# Fitting a nanobody to an acidic, aromatic site on CutA

This site on CutA, the periplasmic divalent cation tolerance protein of Gammaproteobacteria, poses a mixed chemical problem. Carboxylates lie among aromatic rings and exposed backbone, so a binder must cover nonpolar surface while replacing the water it strips from polar groups.

Target sequence: MTMPDSPTTARTDCLLVITTVDDRTLADDLAQELVEQRLAACVHILGAGRSVYRWQEEVEDAEEHTLLIKTSAPSYDSLQDWLAQRHPYETPELIALPITQGLPDYLDWIRQCTR

Starting nanobody (VHH): QVQLQESGGGLVQAGGSLRLSCAKSGRTDDINADGWFRQAPGKEREFVAAIRWKNDYTNYADSVKGRFTILRDKGMNTAYLQMNSLEPEDTAVYYCAAGDVQHLSTGRWDFWGQGTQVTVSS

In silico complex, binder last:
Amino acid sequence: MTMPDSPTTARTDCLLVITTVDDRTLADDLAQELVEQRLAACVHILGAGRSVYRWQEEVEDAEEHTLLIKTSAPSYDSLQDWLAQRHPYETPELIALPITQGLPDYLDWIRQCTR
Amino acid sequence: QVQLQESGGGLVQAGGSLRLSCAKSGRTDDINADGWFRQAPGKEREFVAAIRWKNDYTNYADSVKGRFTILRDKGMNTAYLQMNSLEPEDTAVYYCAAGDVQHLSTGRWDFWGQGTQVTVSS
């Protein structure tokens, strides 16, 4: 006897959060502090890339470093507030994507680190 | 629109301190940051410090980090540059700037003061 599972795609309370900064030393410092403050389990820093964007009717570009931040949903509001206060940009990229599936031990580790 | 006026420059001995001020007048609706730049004789204008209005995030050139502090007084619409432990290499014309910038390091600074001379003697 089986019932249909929920059609929801939200299988986990873990999130991938993405932000970018234009200074490698700042990226390193933010990553360290996010983990130390238990706002993130892990921060993976991707090397510099090129961003192209519009600002006040001008197309601009910049060299940026991407932070891939693994955290839990209960921690997200604190993470967002902490980052926004320390972010160098006027309108920072700071977005969260749901982790729909993952290795159970890894997801448990994320939850444990952000308690 | 907005006009910027520096003050506080002058002659100071090495190891001394000066505080520069940048008063803004006029409309500031297109401004989200203050900056300080300098130009030594025979050199290109270079970035010194900037502060974002939204969260007071500060950025400094490596050559002045730890010695200079950028500050702002929101009520008086004034930015300051506190310069401590001055060295002869800090001798330059100092300019304040204001702009609507997304990134402090690569942003376009649209508004500039006339400059104030800082001379550091040995």

All structures here are computed, and the binding outcomes are judged from them rather than measured. Numbering runs sequentially along each chain and follows no antibody scheme. Each step alters the working design, meaning the best so far.

At the start, the binder's CDR2 loop lies against target residues 84 to 90, where CDR1 also touches E90. CDR3 meets the target's Y53, W55 and Y89.

## Step 1: N to H at position 32, R to S at position 52

In our computational screen, these swaps are predicted to weaken binding sharply. Binder R52 normally lies against target P88 and Y89 and forms a salt bridge with E90, which binder N32 also touches. The variant cannot be placed reliably, perhaps because E90 loses its charge partner.

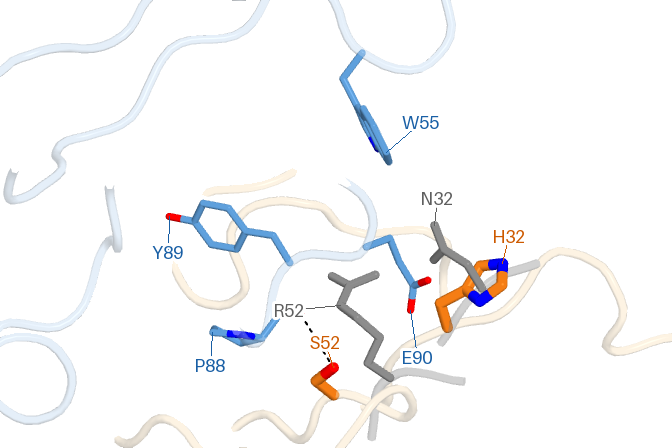
R to S at position 52 and N to H at position 32, with old side chains gray, new ones orange, and target W55, P88, Y89 and E90 blue. Dashes in these pictures mark polar contacts in a single prediction; the discussion ignores those that don't recur across predictions.

## Step 2: R to I at position 52, T to N at position 106

The model suggests that this pair leaves affinity far lower than before. Binder T106 has no stable contact to lose, while isoleucine cannot replace the salt bridge to target E90. Suspicion falls on position 52, though no trustworthy pose emerges.

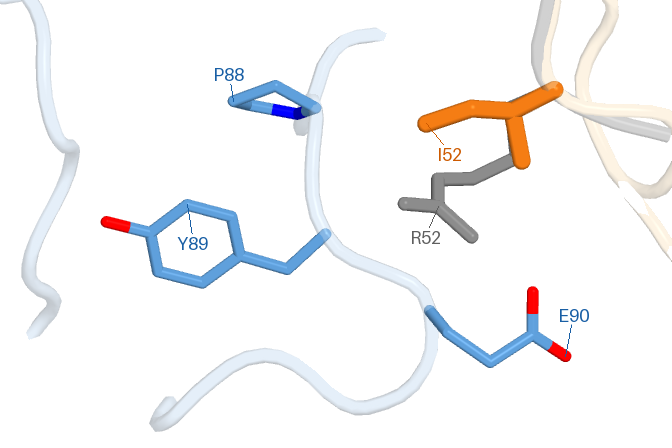
R to I at position 52, overlaid on the earlier pose beside target P88, Y89 and E90.

## Step 3: Y to Q at position 57, R to D at position 108

In this binder, the two swaps greatly reduce predicted binding. One removes a ring resting on target L26 and P88, and the other turns the salt-bridge partner of target E58 into a like charge. Either could explain why the variant finds no clear placement.

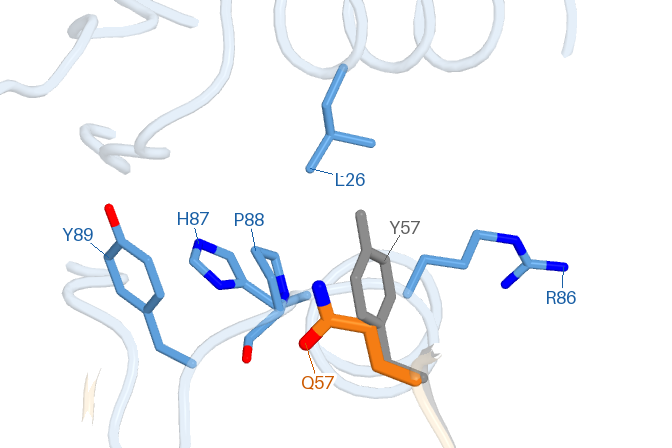
Y to Q at position 57, overlaid on the earlier pose near target L26, R86, H87 and P88.

## Step 4: R to T at position 52, D to R at position 100

Our screen predicts that these swaps strengthen binding, and both enter the working design. Binder T52 only grazes target P88, but R100 takes over the salt bridge to target E90 and keeps the backbone hydrogen bond to target W55. Binder N32 now hydrogen-bonds to E90, and binder K54 moves from the backbone of target E90 to that of A84 and H87.

R52 therefore seems dispensable when another arginine serves E90. Removing an aspartate near an acidic surface may also help.

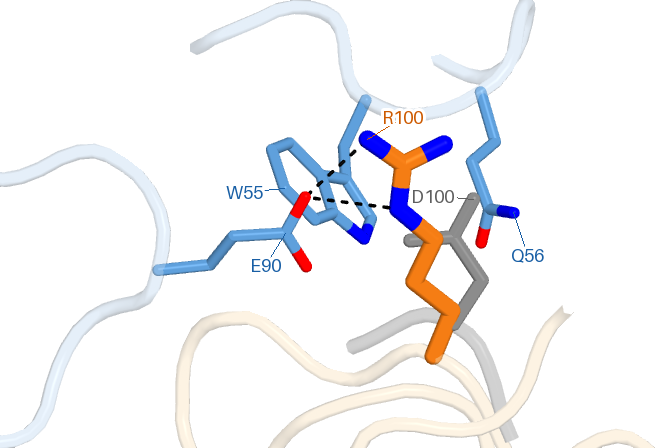
D to R at position 100, with target W55, Q56 and E90.

## Step 5: K to R at position 54, Y to F at position 57

The model suggests that this pair lowers affinity. Binder R54 repeats lysine's bonds to the backbone of target A84, H87 and Y89. Binder F57 still covers target L26 and P88 but lacks the hydroxyl that now bonds to D23. That loss may contribute, although the swaps are not tested separately.

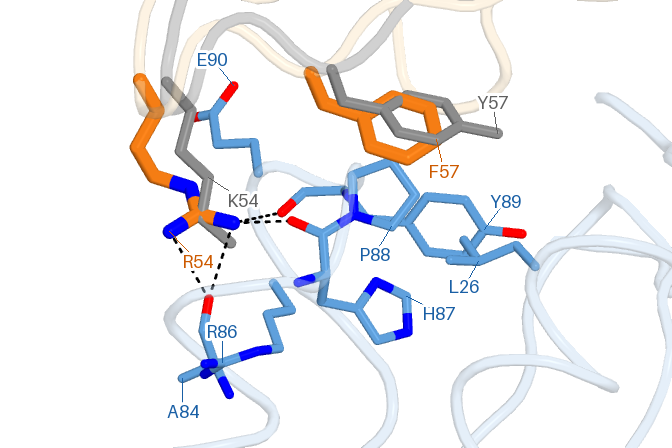
K to R at position 54 and Y to F at position 57, near target L26, A84, H87, P88 and Y89.

## Step 6: V to W at position 101, T to Q at position 106

Here the swaps cut predicted binding steeply. Binder V101 only brushes target W55, as binder T106 does target D61 and A62. Larger side chains may not fit these margins, but the variant's pose is too uncertain to tell.

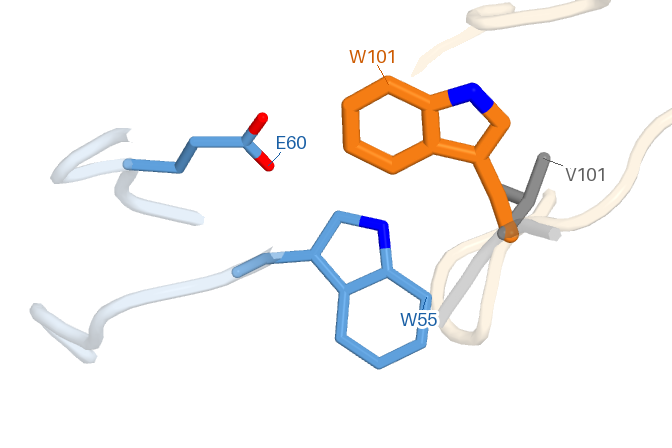
V to W at position 101, with target W55 and E60.

## Step 7: N to T at position 32, N to D at position 55

In our screen, this pair is predicted to weaken binding greatly. The binder's N32 bonds to target E90, and its N55 to the backbone of target Q85 and H87. No dependable pose remains. Aspartate's side chain cannot donate hydrogen bonds, so it plausibly suits backbone carbonyls poorly.

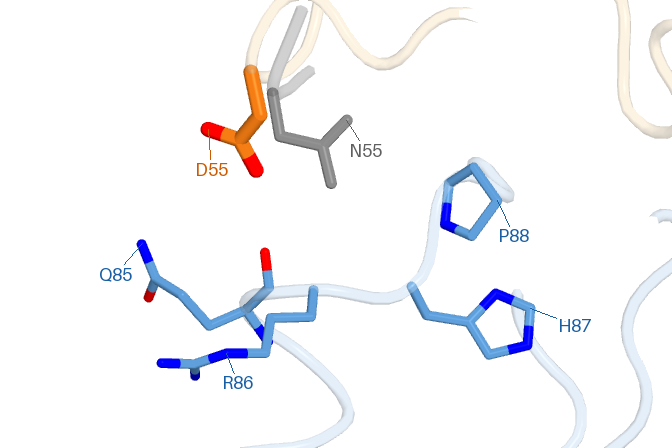
N to D at position 55, with target Q85, R86, H87 and P88.

## Step 8: H to M at position 103, D to F at position 110

Modelling puts affinity far lower after these swaps. Binder H103 hydrogen-bonds to target D22, Y53 and Y89, whereas binder D110 hardly reaches target Q56. Methionine cannot reproduce that polar network, a likely reason the variant has no convincing placement.

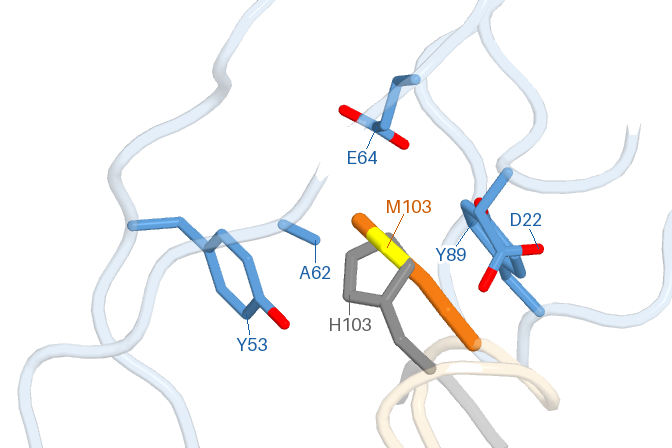
H to M at position 103, among target D22, Y53, A62, E64 and Y89.

## Step 9: T to R at position 52, R to N at position 100

In this binder, the pair reduces predicted binding. The salt bridge to target E90 returns to position 52, and binder K54 gives up the backbone of target A84, H87 and Y89 for that of E90. Reaching E90 from position 100 appears to leave CDR2 better seated.

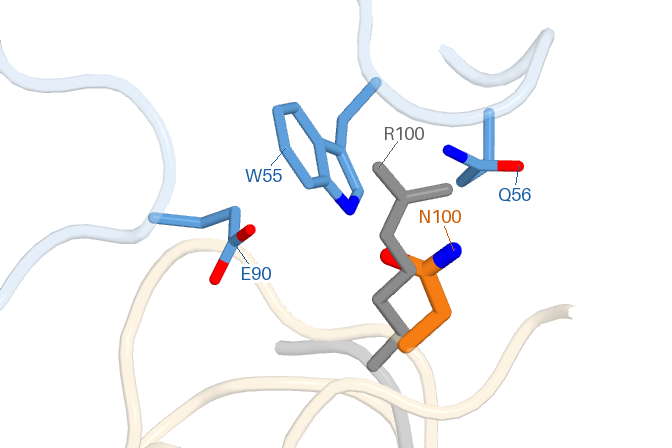
R to N at position 100, with target W55, Q56 and E90.

## Step 10: Y to W at position 57, D to Q at position 110

Our screen predicts stronger binding, and both swaps carry forward. Binder W57 trades the hydrogen bond to target D23 for packing across D23, L26 and P88. Binder Q110 gains a hydrogen bond to target Q56, and binder R100 now presses against target E90. The broader ring, the new bond and the removed negative charge could each contribute.

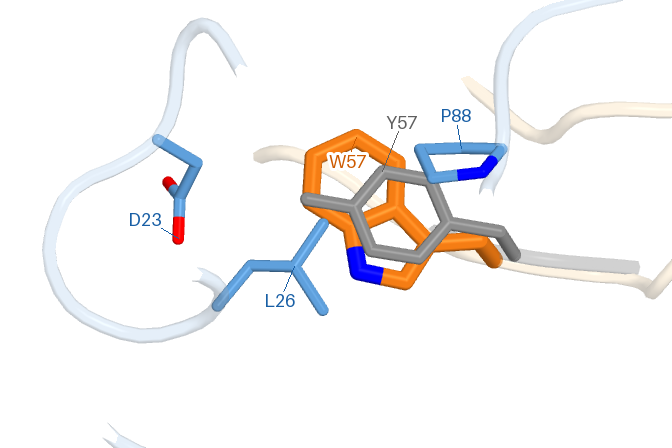
Y to W at position 57, with target D23, L26 and P88.

## Step 11: N to V at position 55, R to K at position 100

The model suggests that these swaps leave affinity much lower. Valine cannot make binder N55's bonds to the backbone of target Q85, R86 and H87. Lysine keeps the charge but lacks arginine's flat, branched head for engaging target E90. With the pose unresolved, both explanations stay open.

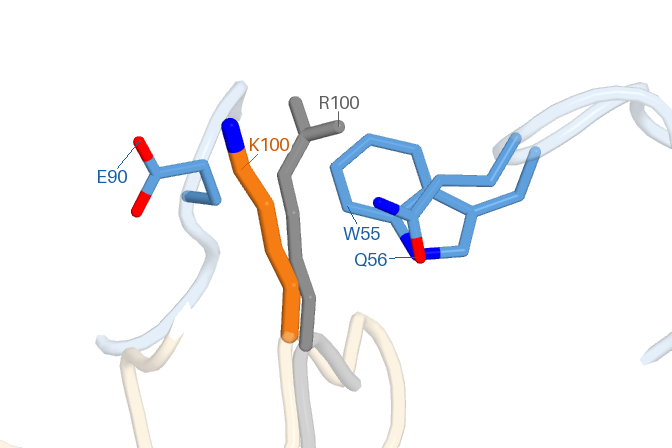
R to K at position 100, with target W55, Q56 and E90.

## Step 12: N to F at position 55, N to S at position 59

Here the pair strongly reduces computed binding. Binder F55 leans on target Q85 without any of asparagine's backbone bonds. Position 59 skims target D23 both before and after, so the lost bonds are the likelier cause.

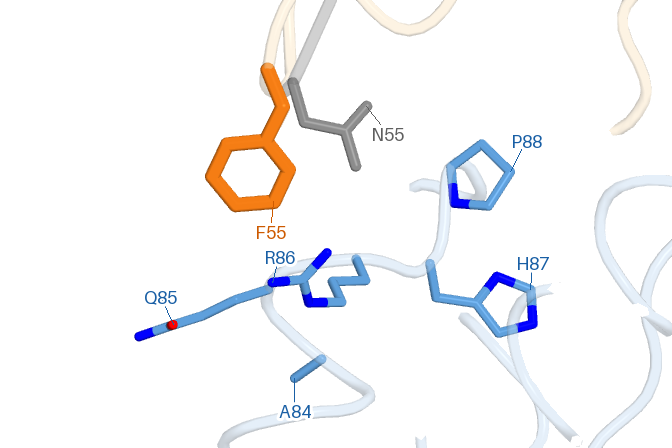
N to F at position 55, with target A84 through P88.

## Step 13: N to R at position 55, N to D at position 59

In our screen, these swaps are predicted to weaken binding severely. Binder R55 lies along target Q85 and R86 but retains only the backbone bond to Q85. Binder D59 loses a faint contact with target D23, possibly through repulsion, and binder R100 stops packing against target E90.

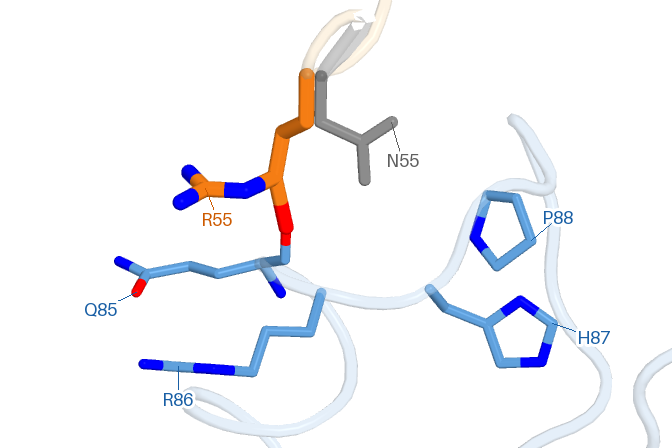
N to R at position 55, with target Q85 through P88.

## Step 14: N to G at position 55, Q to Y at position 102

Modelled affinity ends up far below that of the working design. Binder G55 makes no lasting contact. Binder Y102 keeps glutamine's contacts and adds packing against target T91, while binder H103 shifts a hydrogen bond from target D22 to E64. Losing N55 may mask whatever tyrosine does.

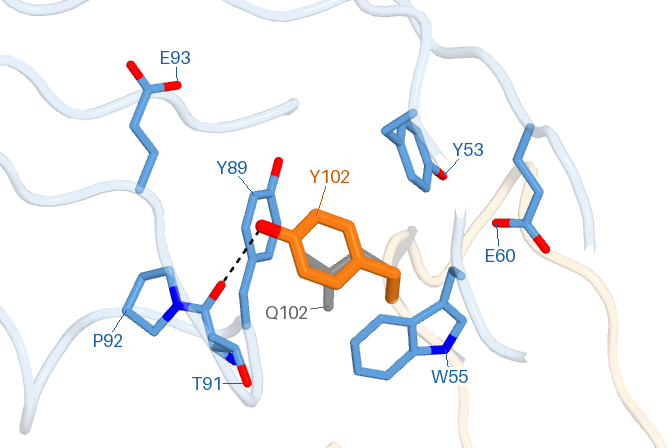
Q to Y at position 102, near target Y53, W55, Y89 and T91.

## Step 15: N to M at position 55, R to K at position 108

In this binder, the swaps sharply reduce predicted binding. Binder K108 forms a salt bridge with target E58, which arginine only grazes in the working design. Binder M55, however, merely rests on target R86, and the missing backbone bonds apparently outweigh that gain.

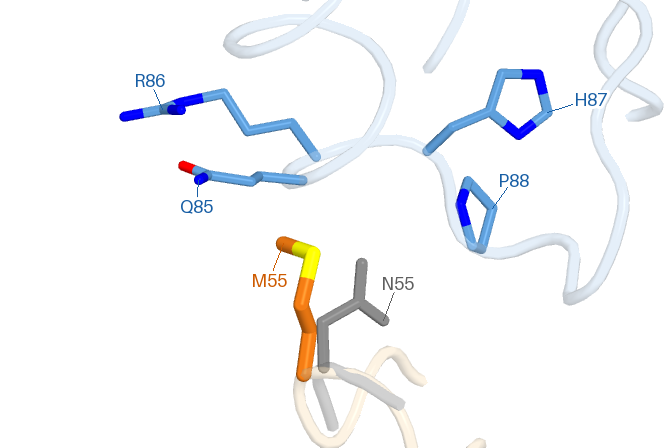
N to M at position 55, with target Q85 through P88.

## Step 16: N to E at position 55, R to Y at position 100

Our screen predicts much weaker binding for this pair. Binder E55 bonds to target Q85 but lets go of the backbone. Binder Y100 covers target W55, Q56 and E90 without a salt bridge, and binder Q110 loses its bond to Q56. Packing seems a poor substitute for these polar links.

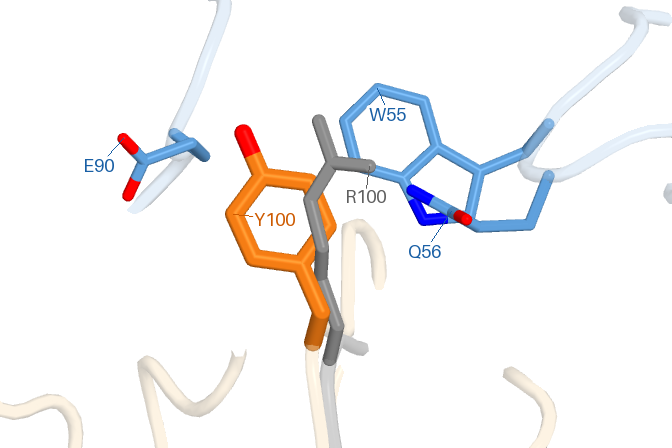
R to Y at position 100, with target W55, Q56 and E90.

## Step 17: T to R at position 52, W to Y at position 57

The model suggests that these reversions leave affinity far lower. Binder Y57 loses the packing against target D23. Binder R52 regains target E90, but binder K54 again leaves the backbone of target A84, H87 and Y89. Since R100 stays this time, R52 is the probable cause of that shift.

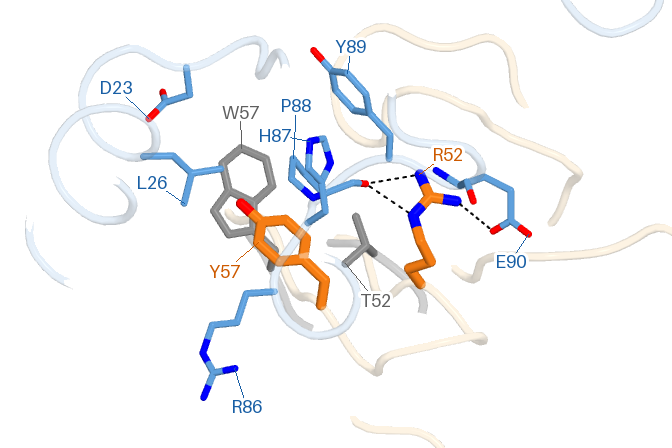
T to R at position 52 and W to Y at position 57, near target D23, L26, P88, Y89 and E90.

## Step 18: W to L at position 53, Q to R at position 102

Here the swaps boost predicted binding, and both join the working design. The contacts do not explain why. Binder position 53 has no consistent partner either way, and R102, like glutamine, lies against target Y53, W55 and Y89 and bonds to the T91 backbone. Extra positive charge near an acidic surface may help.

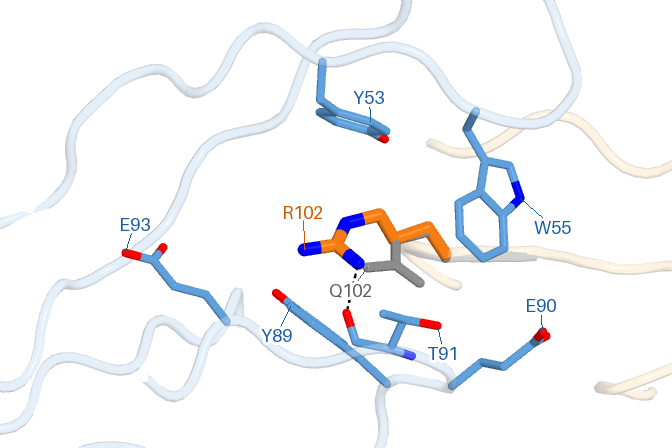
Q to R at position 102, with target Y53, W55, Y89, E90, T91 and E93.

## Step 19: N to H at position 32, W to Y at position 57

In our screen, this pair is predicted to weaken binding. Binder H32 touches target E90 without asparagine's hydrogen bond, while binder Y57 exchanges packing against target D23 for a hydrogen bond. Packing also disappears between binder T52 and target P88, and between binder R100 and target W55, suggesting a looser fit.

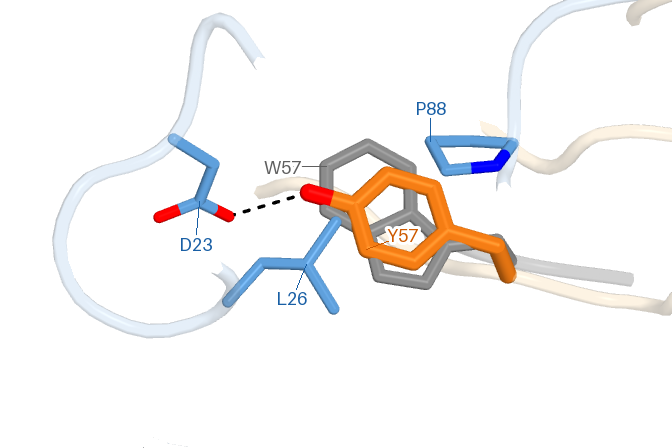
W to Y at position 57, with target D23, L26 and P88.

## The resulting design

The best design comes from step 18 and carries T52, L53, W57, R100, R102 and Q110. It is predicted to bind far better than the start, with a confidently modelled interface.

Final sequence: QVQLQESGGGLVQAGGSLRLSCAKSGRTDDINADGWFRQAPGKEREFVAAITLKNDWTNYADSVKGRFTILRDKGMNTAYLQMNSLEPEDTAVYYCAAGRVRHLSTGRWQFWGQGTQVTVSS

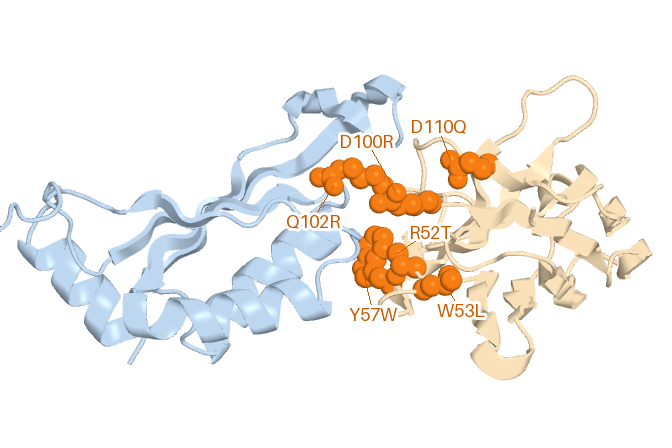
The whole final complex, with the target pale blue, the binder pale orange and side chains that differ from the start as orange spheres.

## What this target wants from a binder

The predictions favor well-placed positive charge in CDR3. The binder's R100 pairs with target E90, its R108 pairs with target E58 and E60, and its R102 lies across the target's aromatic rings. Beside them, binder H103 supplies a polar ring that bonds to target D22 and Y89.

Elsewhere they favor hydrogen-bond donors: binder K54 and N55 for the target backbone between A84 and Y89, and binder N32 for target E90. Position 57 suits a broad aromatic ring over target D23, L26 and P88, and position 52 suits the small threonine, provided R100 is present.

The predictions argue against leaving target E90 without an arginine, restoring binder R52, or adding acidic side chains at the interface. Above all they discourage replacing binder N55, since every variant that does so fares far worse. Because all the swaps come in pairs, these single-position preferences remain inferences.